Scientist: The target is a DUF952 domain-containing protein from a Parvularculaceae bacterium, with this sequence: MTAIYKILSLADWRGALESGLVPPADIDRRDGFIHLSAEDQVLETARLHFAGREDLVAAEFCAEDFGDHLKWEASRGGALFPHLFAELRADKATLARRLVAADGGFEFGGDVE

The starting minibinder is: SYFAYLIAELRRLVEAGDEEGAARLMEQIAEDLERSGISAMEFFRTNEQASELRRQVFRKDSW

Predicted starting complex, target first:
Amino acid sequence: MTAIYKILSLADWRGALESGLVPPADIDRRDGFIHLSAEDQVLETARLHFAGREDLVAAEFCAEDFGDHLKWEASRGGALFPHLFAELRADKATLARRLVAADGGFEFGGDVE
Amino acid sequence: SYFAYLIAELRRLVEAGDEEGAARLMEQIAEDLERSGISAMEFFRTNEQASELRRQVFRKDSW
């Protein structure tokens, strides 16, 4: 199982649990795929692109659940990031954790749900 | 086809370094796909040239 993560607000995560779908963020709609992160990419992505947020969650998914709709594509720094070319069902999440401000960036916090 | 024409124009803008023009055209392509009932996610999943150009347009501030 390869863990991949969606960074989103707690409000959006709770809404996704009710509706069944993680809503695309503005950047996902702009780019045409859902932006995800590998485990070792989550905290840097949060630091660079979500600075100052106090309402963030990292929802964990299994990359193997998505078949060829998941592509690992070169992005920030030439690293491969997981991009999902399909809707992201909330019930595919294996867990969700808070992202908590720490030392100018983020660290993983407690479980959500 | 219409979308083949738009992708060719996108390549021209990217090669010319017209970042703002390329970004605006990418938004138009996404909107026109939606109006035509074509999933943008499926279009970019199956059209490698289009997908590569999109990555060039947005690569600096994305993940």

Colleague: Every structure and every effect of a mutation here is inferred from computed predictions, not measured.

Scientist: What does M41E+R45N do to the binder?

Colleague: Its predicted effect is neutral. Both positions are in the binder's third helix, where a greasy methionine becomes acidic and an arginine loses its charge. Neither the start nor the mutant has a reliable placement on the target, so there are no contacts to compare. The start remains the incumbent.

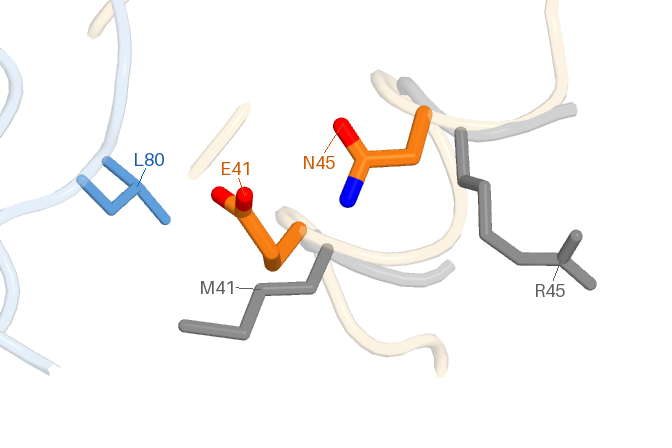
M41E+R45N near target L80, with the old binder laid onto the new pose, old side chains in gray, new ones in orange and target residues in blue. Only one of the repeated predictions is pictured each time, with dashes for its possible hydrogen bonds; some don't hold up in repeat predictions, and the text doesn't count them.

Scientist: And M41A+F44Y, in the same helix?

Colleague: The pair is predicted to be harmless, but no help. Trimming the methionine and adding a hydroxyl to the phenylalanine leaves the docking uncertain, and neither mutation is kept.

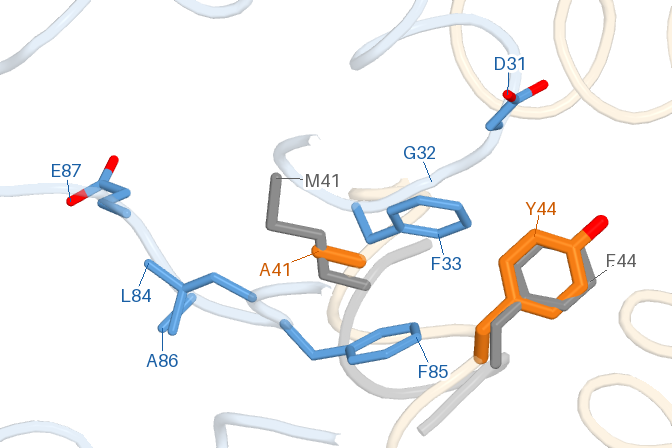
M41A+F44Y with target G32, F33, F85 and A86.

Scientist: What about R45F+S51T?

Colleague: Predicted binding stays about the same. An aromatic ring and an extra methyl group give the third helix more nonpolar surface, yet it still finds no definite seat.

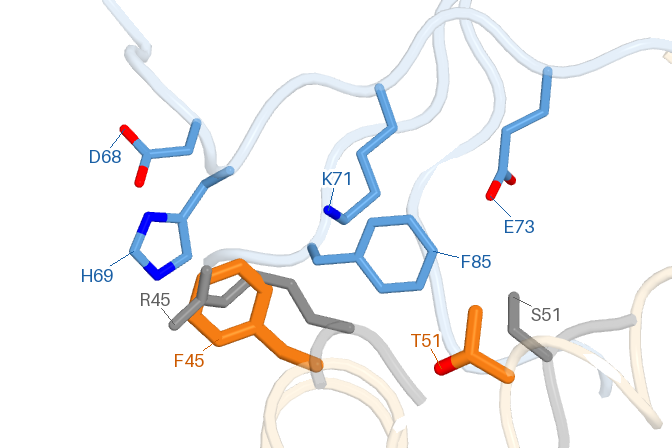
R45F+S51T with target K71, E73 and F85.

Scientist: How does R54K+F58Y fare?

Colleague: The predicted effect is again neutral. These are conservative swaps, keeping a positive charge in the third helix and a ring in the tail that follows it. The pose remains unresolved.

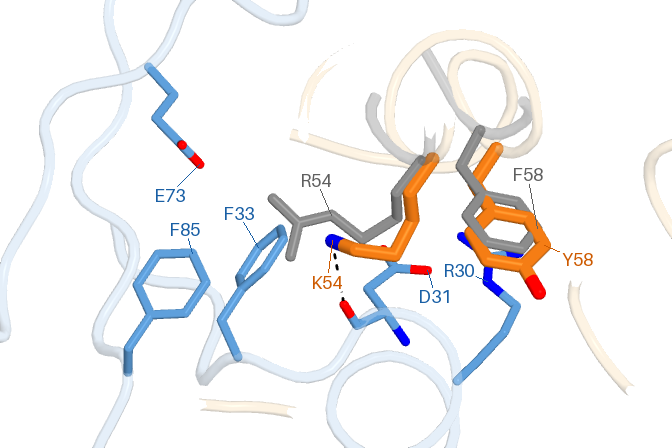
R54K+F58Y with target R30, D31, F33 and E73.

Scientist: What does R59N do in that tail?

Colleague: It is predicted to leave binding essentially unchanged. This mutant does have interpretable contacts: N59 hydrogen-bonds to the backbone of target A74 and rests against target S75. An amide suits an exposed backbone, but these contacts bring no clear gain, so the start is still the incumbent.

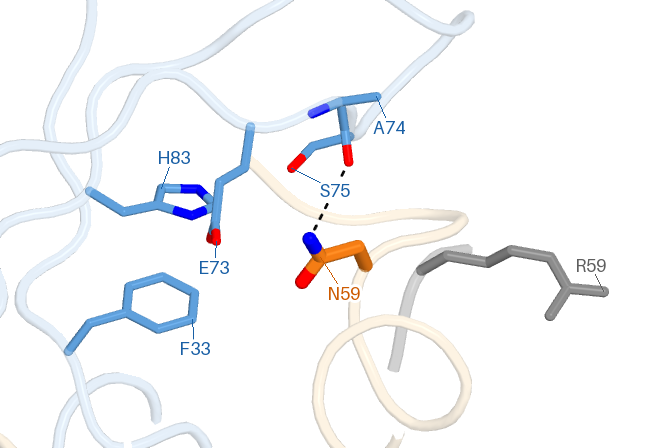
R59N with target A74, S75 and their neighbours.

Scientist: What happens with W63L, at the binder's C-terminus?

Colleague: It is predicted to impair binding. Leucine is still hydrophobic, but it lacks tryptophan's broad, flat ring. Size or shape may matter here, though neither version docks reliably enough to show why.

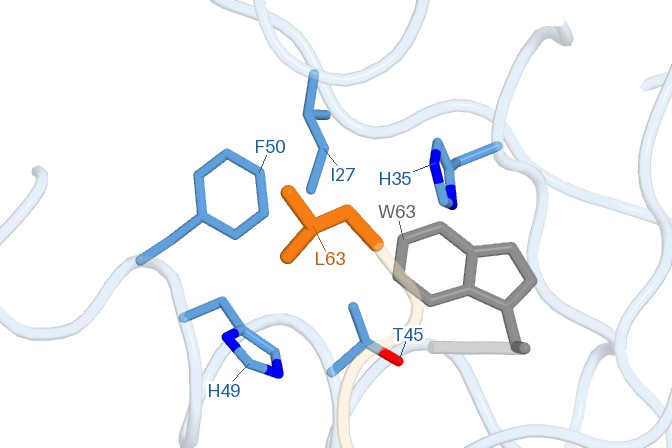
W63L with target I27, H35, H49 and F50, the old binder laid onto the new pose.

Scientist: And D61R?

Colleague: The predicted effect is negative. It reverses a charge in the tail and lengthens the side chain. With the placement uncertain before and after, no particular contact explains the loss.

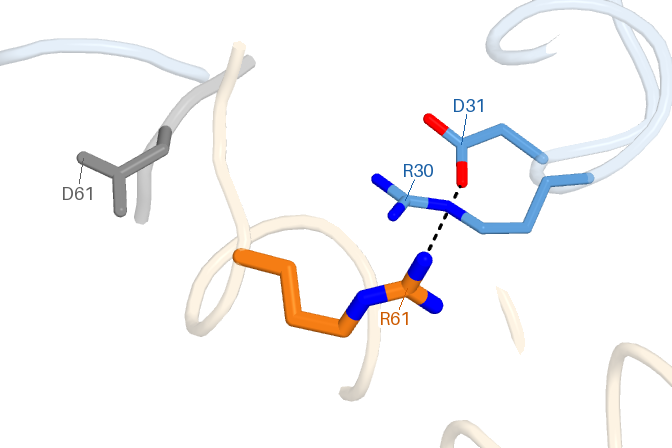
D61R with target R30 and D31, the old binder laid onto the new pose.

Scientist: How about W63T?

Colleague: That is predicted to be harmful. Small, polar threonine gives up most of the surface tryptophan could bury. There is still no trustworthy pose, but the result agrees with the leucine mutant.

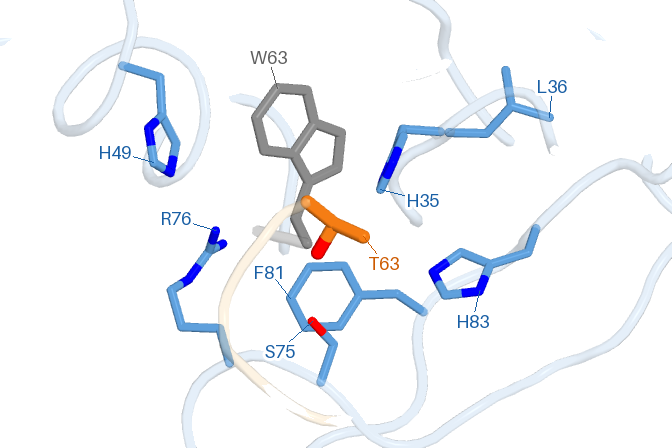
W63T with target H35, H49, F81 and H83.

Scientist: What comes of R54S+W63F?

Colleague: Together they are predicted to impair binding. The third helix loses a positive charge and the terminus gets a smaller ring, with the docking still unsettled. Either could be responsible, although every replacement of W63 so far accompanies a loss.

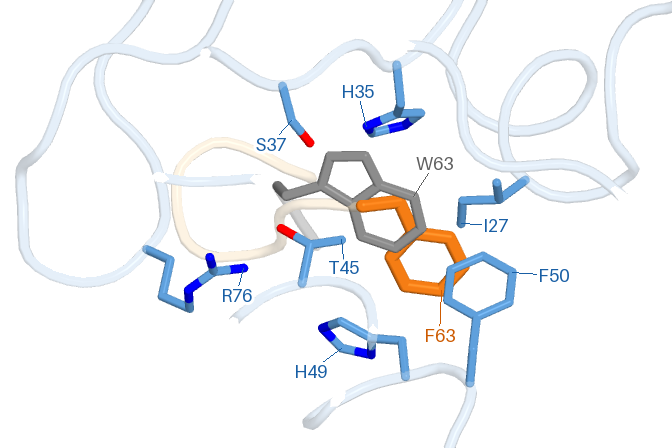
W63F with target I27, H35, T45, H49 and F50.

Scientist: And F58Y+D61S?

Colleague: The predicted effect is negative, with no dependable contacts to explain it. F58Y was tolerated alongside R54K, and D61R was harmful alone, so suspicion falls on removing the aspartate. That is only an inference.

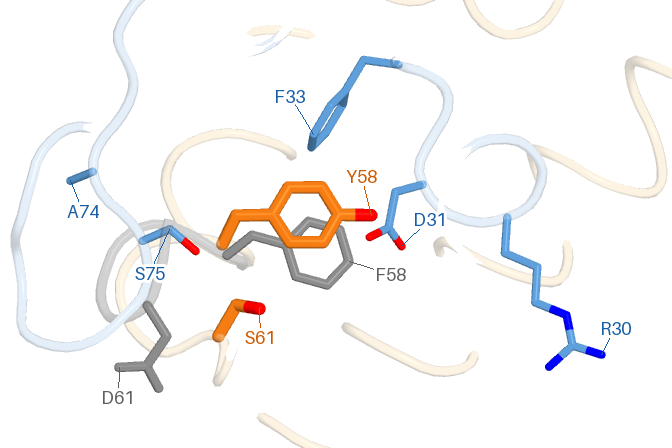
F58Y+D61S with target R30, D31, A74 and S75, the old binder laid onto the new pose.

Scientist: What does A30K+T46V do?

Colleague: It is predicted to improve binding, and the binder now takes a defined position. Binder K30, in the second helix, lies against target R30, though their like charges are close. V46, in the third helix, makes no consistent target contact. The contacts don't readily explain the gain, and neither mutation can claim it alone. This mutant becomes the incumbent.

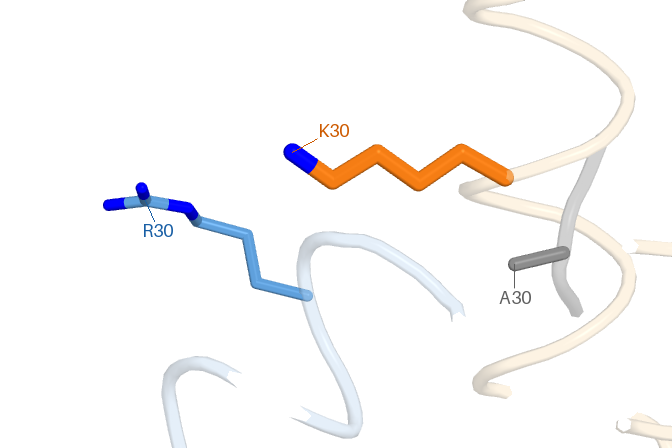
A30K with target R30.

Scientist: On that background, what about F43Y?

Colleague: It is predicted to be harmful. In the incumbent, F43 of the third helix sits against target R29 and G32. With tyrosine, the pose becomes uncertain again. The added hydroxyl may be hard to accommodate in this arrangement, and the mutation is dropped.

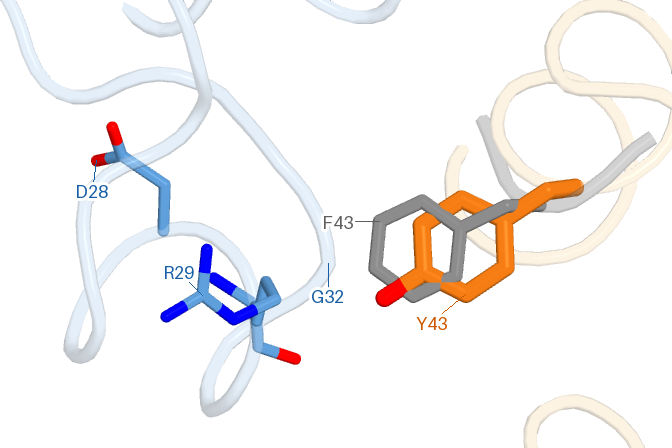
F43Y with target D28, R29 and G32.

Scientist: And F44W, next door?

Colleague: It is predicted to improve binding greatly. F44 lies on a largely nonpolar patch formed by target G32, F33, I34, F85, A86 and E87. W44 keeps F33, I34, F85 and A86 and reaches P24, so the larger ring plausibly covers the patch better.

The effect also spreads. Binder F43 leaves target R29 and G32, and binder N47 leaves target F85. In the tail, K60 gains a hydrogen bond to target H35 and contact with H83, while the backbone of S62 bonds to target R76. The binder seems to reseat itself around the tryptophan, and this is the new incumbent.

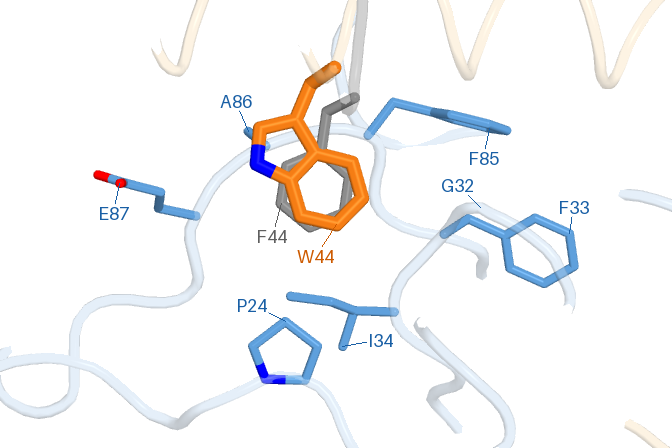
F44W with target P24, F33, I34, F85 and A86.

Scientist: What does F43Y+S62D do from there?

Colleague: Its predicted effect is positive. Binder D62 keeps the backbone hydrogen bonds that serine makes to target S75 and R76, and adds a salt bridge to target R30, despite the like charge of target D31 nearby. F43 by now has no steady contact, and Y43 only grazes target R29, which may be why tyrosine is tolerable this time. The salt bridge is an appealing explanation, but S62D is not isolated. Both mutations join the incumbent.

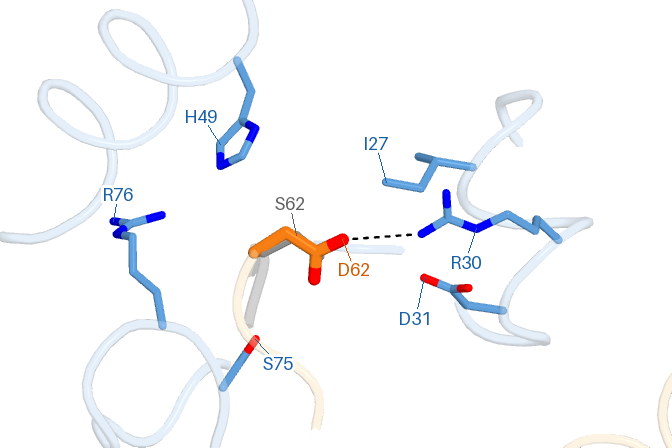
S62D with target R30, D31, S75 and R76.

Scientist: How does K30R+E34W fare, in the second helix?

Colleague: It is predicted to impair binding severely. The binder's new arginine trades lysine's contact with target R30 for contact with target D31, including a hydrogen bond to its backbone. W34 leans on target R29, which E34 only brushes, and binder K60 is no longer near the like charge of target R30. All this sounds favorable, so the contacts don't account for the loss. The incumbent stands.

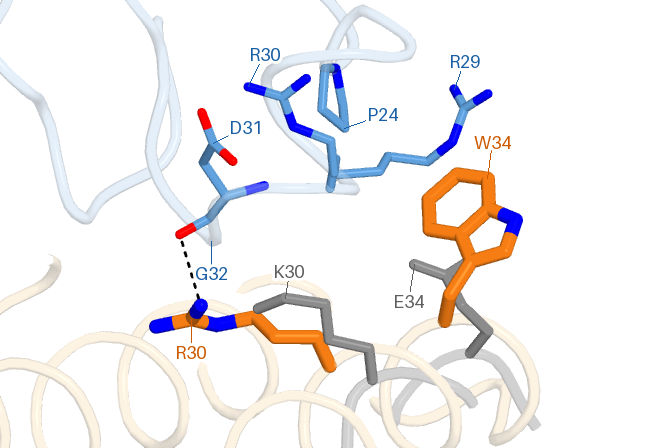
K30R+E34W with target R29, R30 and D31.

Scientist: What about E48H+K60E?

Colleague: The pair is predicted to be harmful. H48, in the third helix, still touches target K71 and F85 but loses glutamate's salt bridge to K71. In the tail, K60 has a salt bridge to target D31, a hydrogen bond to H35, and packing against F33, H35, S75 and H83. E60 keeps only S75. Binder D62 gains contact with target I27 and H49 but loses its backbone bond to S75. Both mutations remove a charge pair, so either may contribute, and neither is kept.

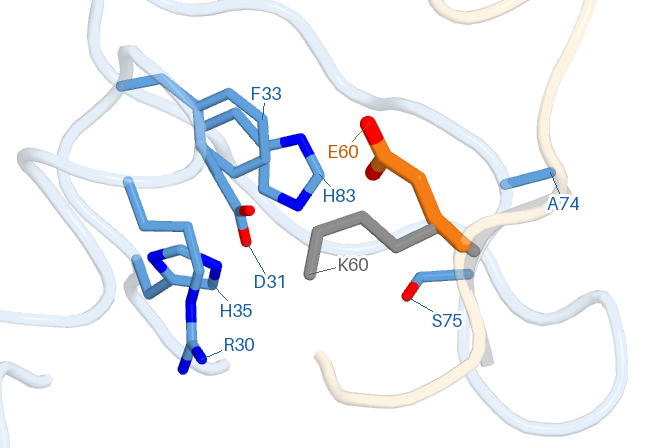
K60E with target D31, F33, H35, S75 and H83.

Scientist: And E48M+D62E?

Colleague: The predicted effect is strongly negative, and the binder adopts a different pose. M48 lies against target G32, F85 and A86, with no charge to pair with K71. E62 has no lasting contact, so the salt bridge to target R30 and the backbone bonds to S75 and R76 are gone. With the whole binder displaced, I can't apportion the blame.

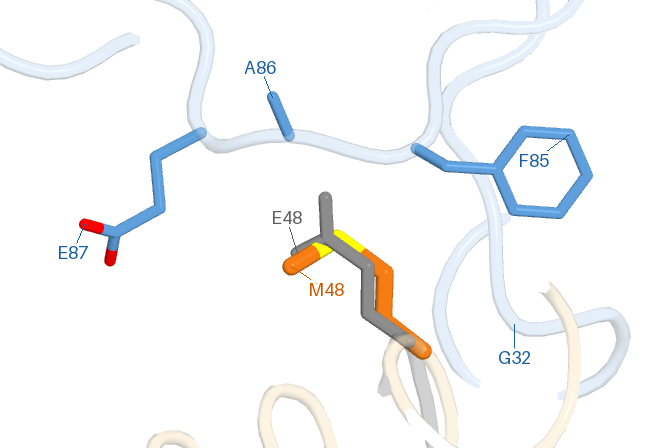
E48M with target G32, F85 and A86, the old binder laid onto the new pose.

Scientist: What does E48R+R55K do?

Colleague: It is predicted to be very harmful. R48 still touches target K71 and F85 and hydrogen-bonds to the backbone of D68, but it puts a positive charge beside K71 where there was a salt bridge. Further along the helix, R55 lies against target E73 and bonds to the backbone of A74, whereas K55 holds neither. Lysine keeps the charge, but lacks arginine's reach and its flat array of hydrogen-bond donors. Both changes could matter, and the incumbent stays.

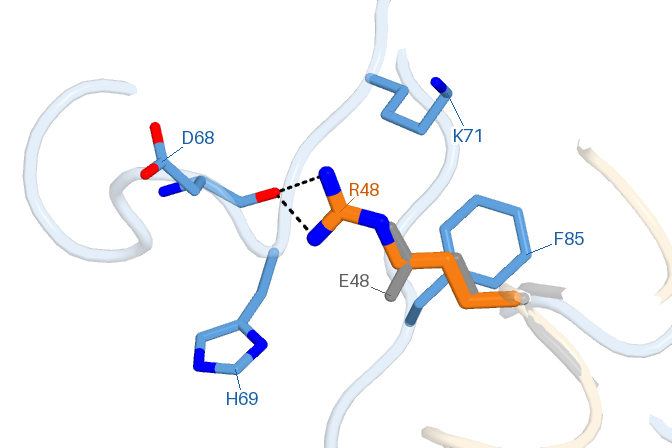
E48R with target D68, K71 and F85.

Scientist: And E48Q+D62E?

Colleague: This is predicted to impair binding greatly too. Q48 has nearly glutamate's shape without its charge, and it keeps target F85 but loses K71. E62 bonds to the backbone of target G77 in place of aspartate's links to R30, S75 and R76, and binder K60 comes away from target S75. One extra methylene may put the tail out of register, though D62E never appears without a mutation at 48.

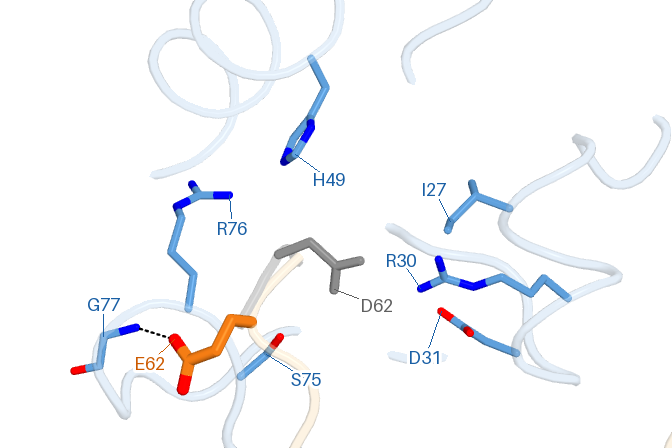
D62E with target R30, S75, R76 and G77.

Scientist: Which design comes out best overall?

Colleague: The incumbent carrying A30K+F43Y+F44W+T46V+S62D. It is predicted to bind far better than the start, with a confidently modelled interface. Its sequence is: SYFAYLIAELRRLVEAGDEEGAARLMEQIKEDLERSGISAMEYWRVNEQASELRRQVFRKDDW

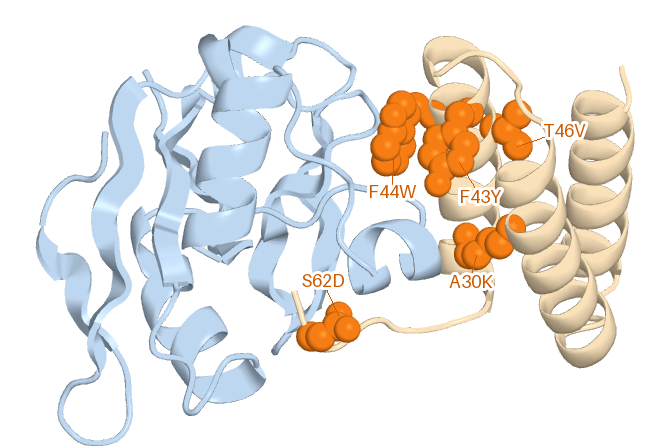
The final complex, with the target pale blue, the binder pale orange and the side chains that differ from the start as orange spheres.

Scientist: So what does this target want from a binder?

Colleague: The predictions favor two aromatic anchors with well-placed charges between them. One anchor is binder W44, on the patch around target P24, F33, I34 and F85, and it gives the clearest single gain. The other is binder W63, which in the final model nestles among target I27, H35, T45, H49, F50 and F81, with backbone bonds to S75 and H83. That largely aromatic pocket may explain why smaller residues fare poorly.

Along the third helix, the predictions favor glutamate at 48 for target K71 and arginine at 55 for target E73 and A74, while binder R54 pairs with target D31. In the tail, they favor lysine at 60 for target D31 and H35, aspartate at 61, which bonds to the backbone of target G77, and aspartate at 62 for target R30. Most of these preferences rest on paired mutations, so they are less certain than the anchors.

The changes to avoid, by these predictions, are shrinking W63, removing or reversing those charges, and K30R+E34W in the second helix. Even swaps that preserve charge, such as R55K and D62E, lose modelled contacts, so side-chain length and shape seem to matter along with the sign.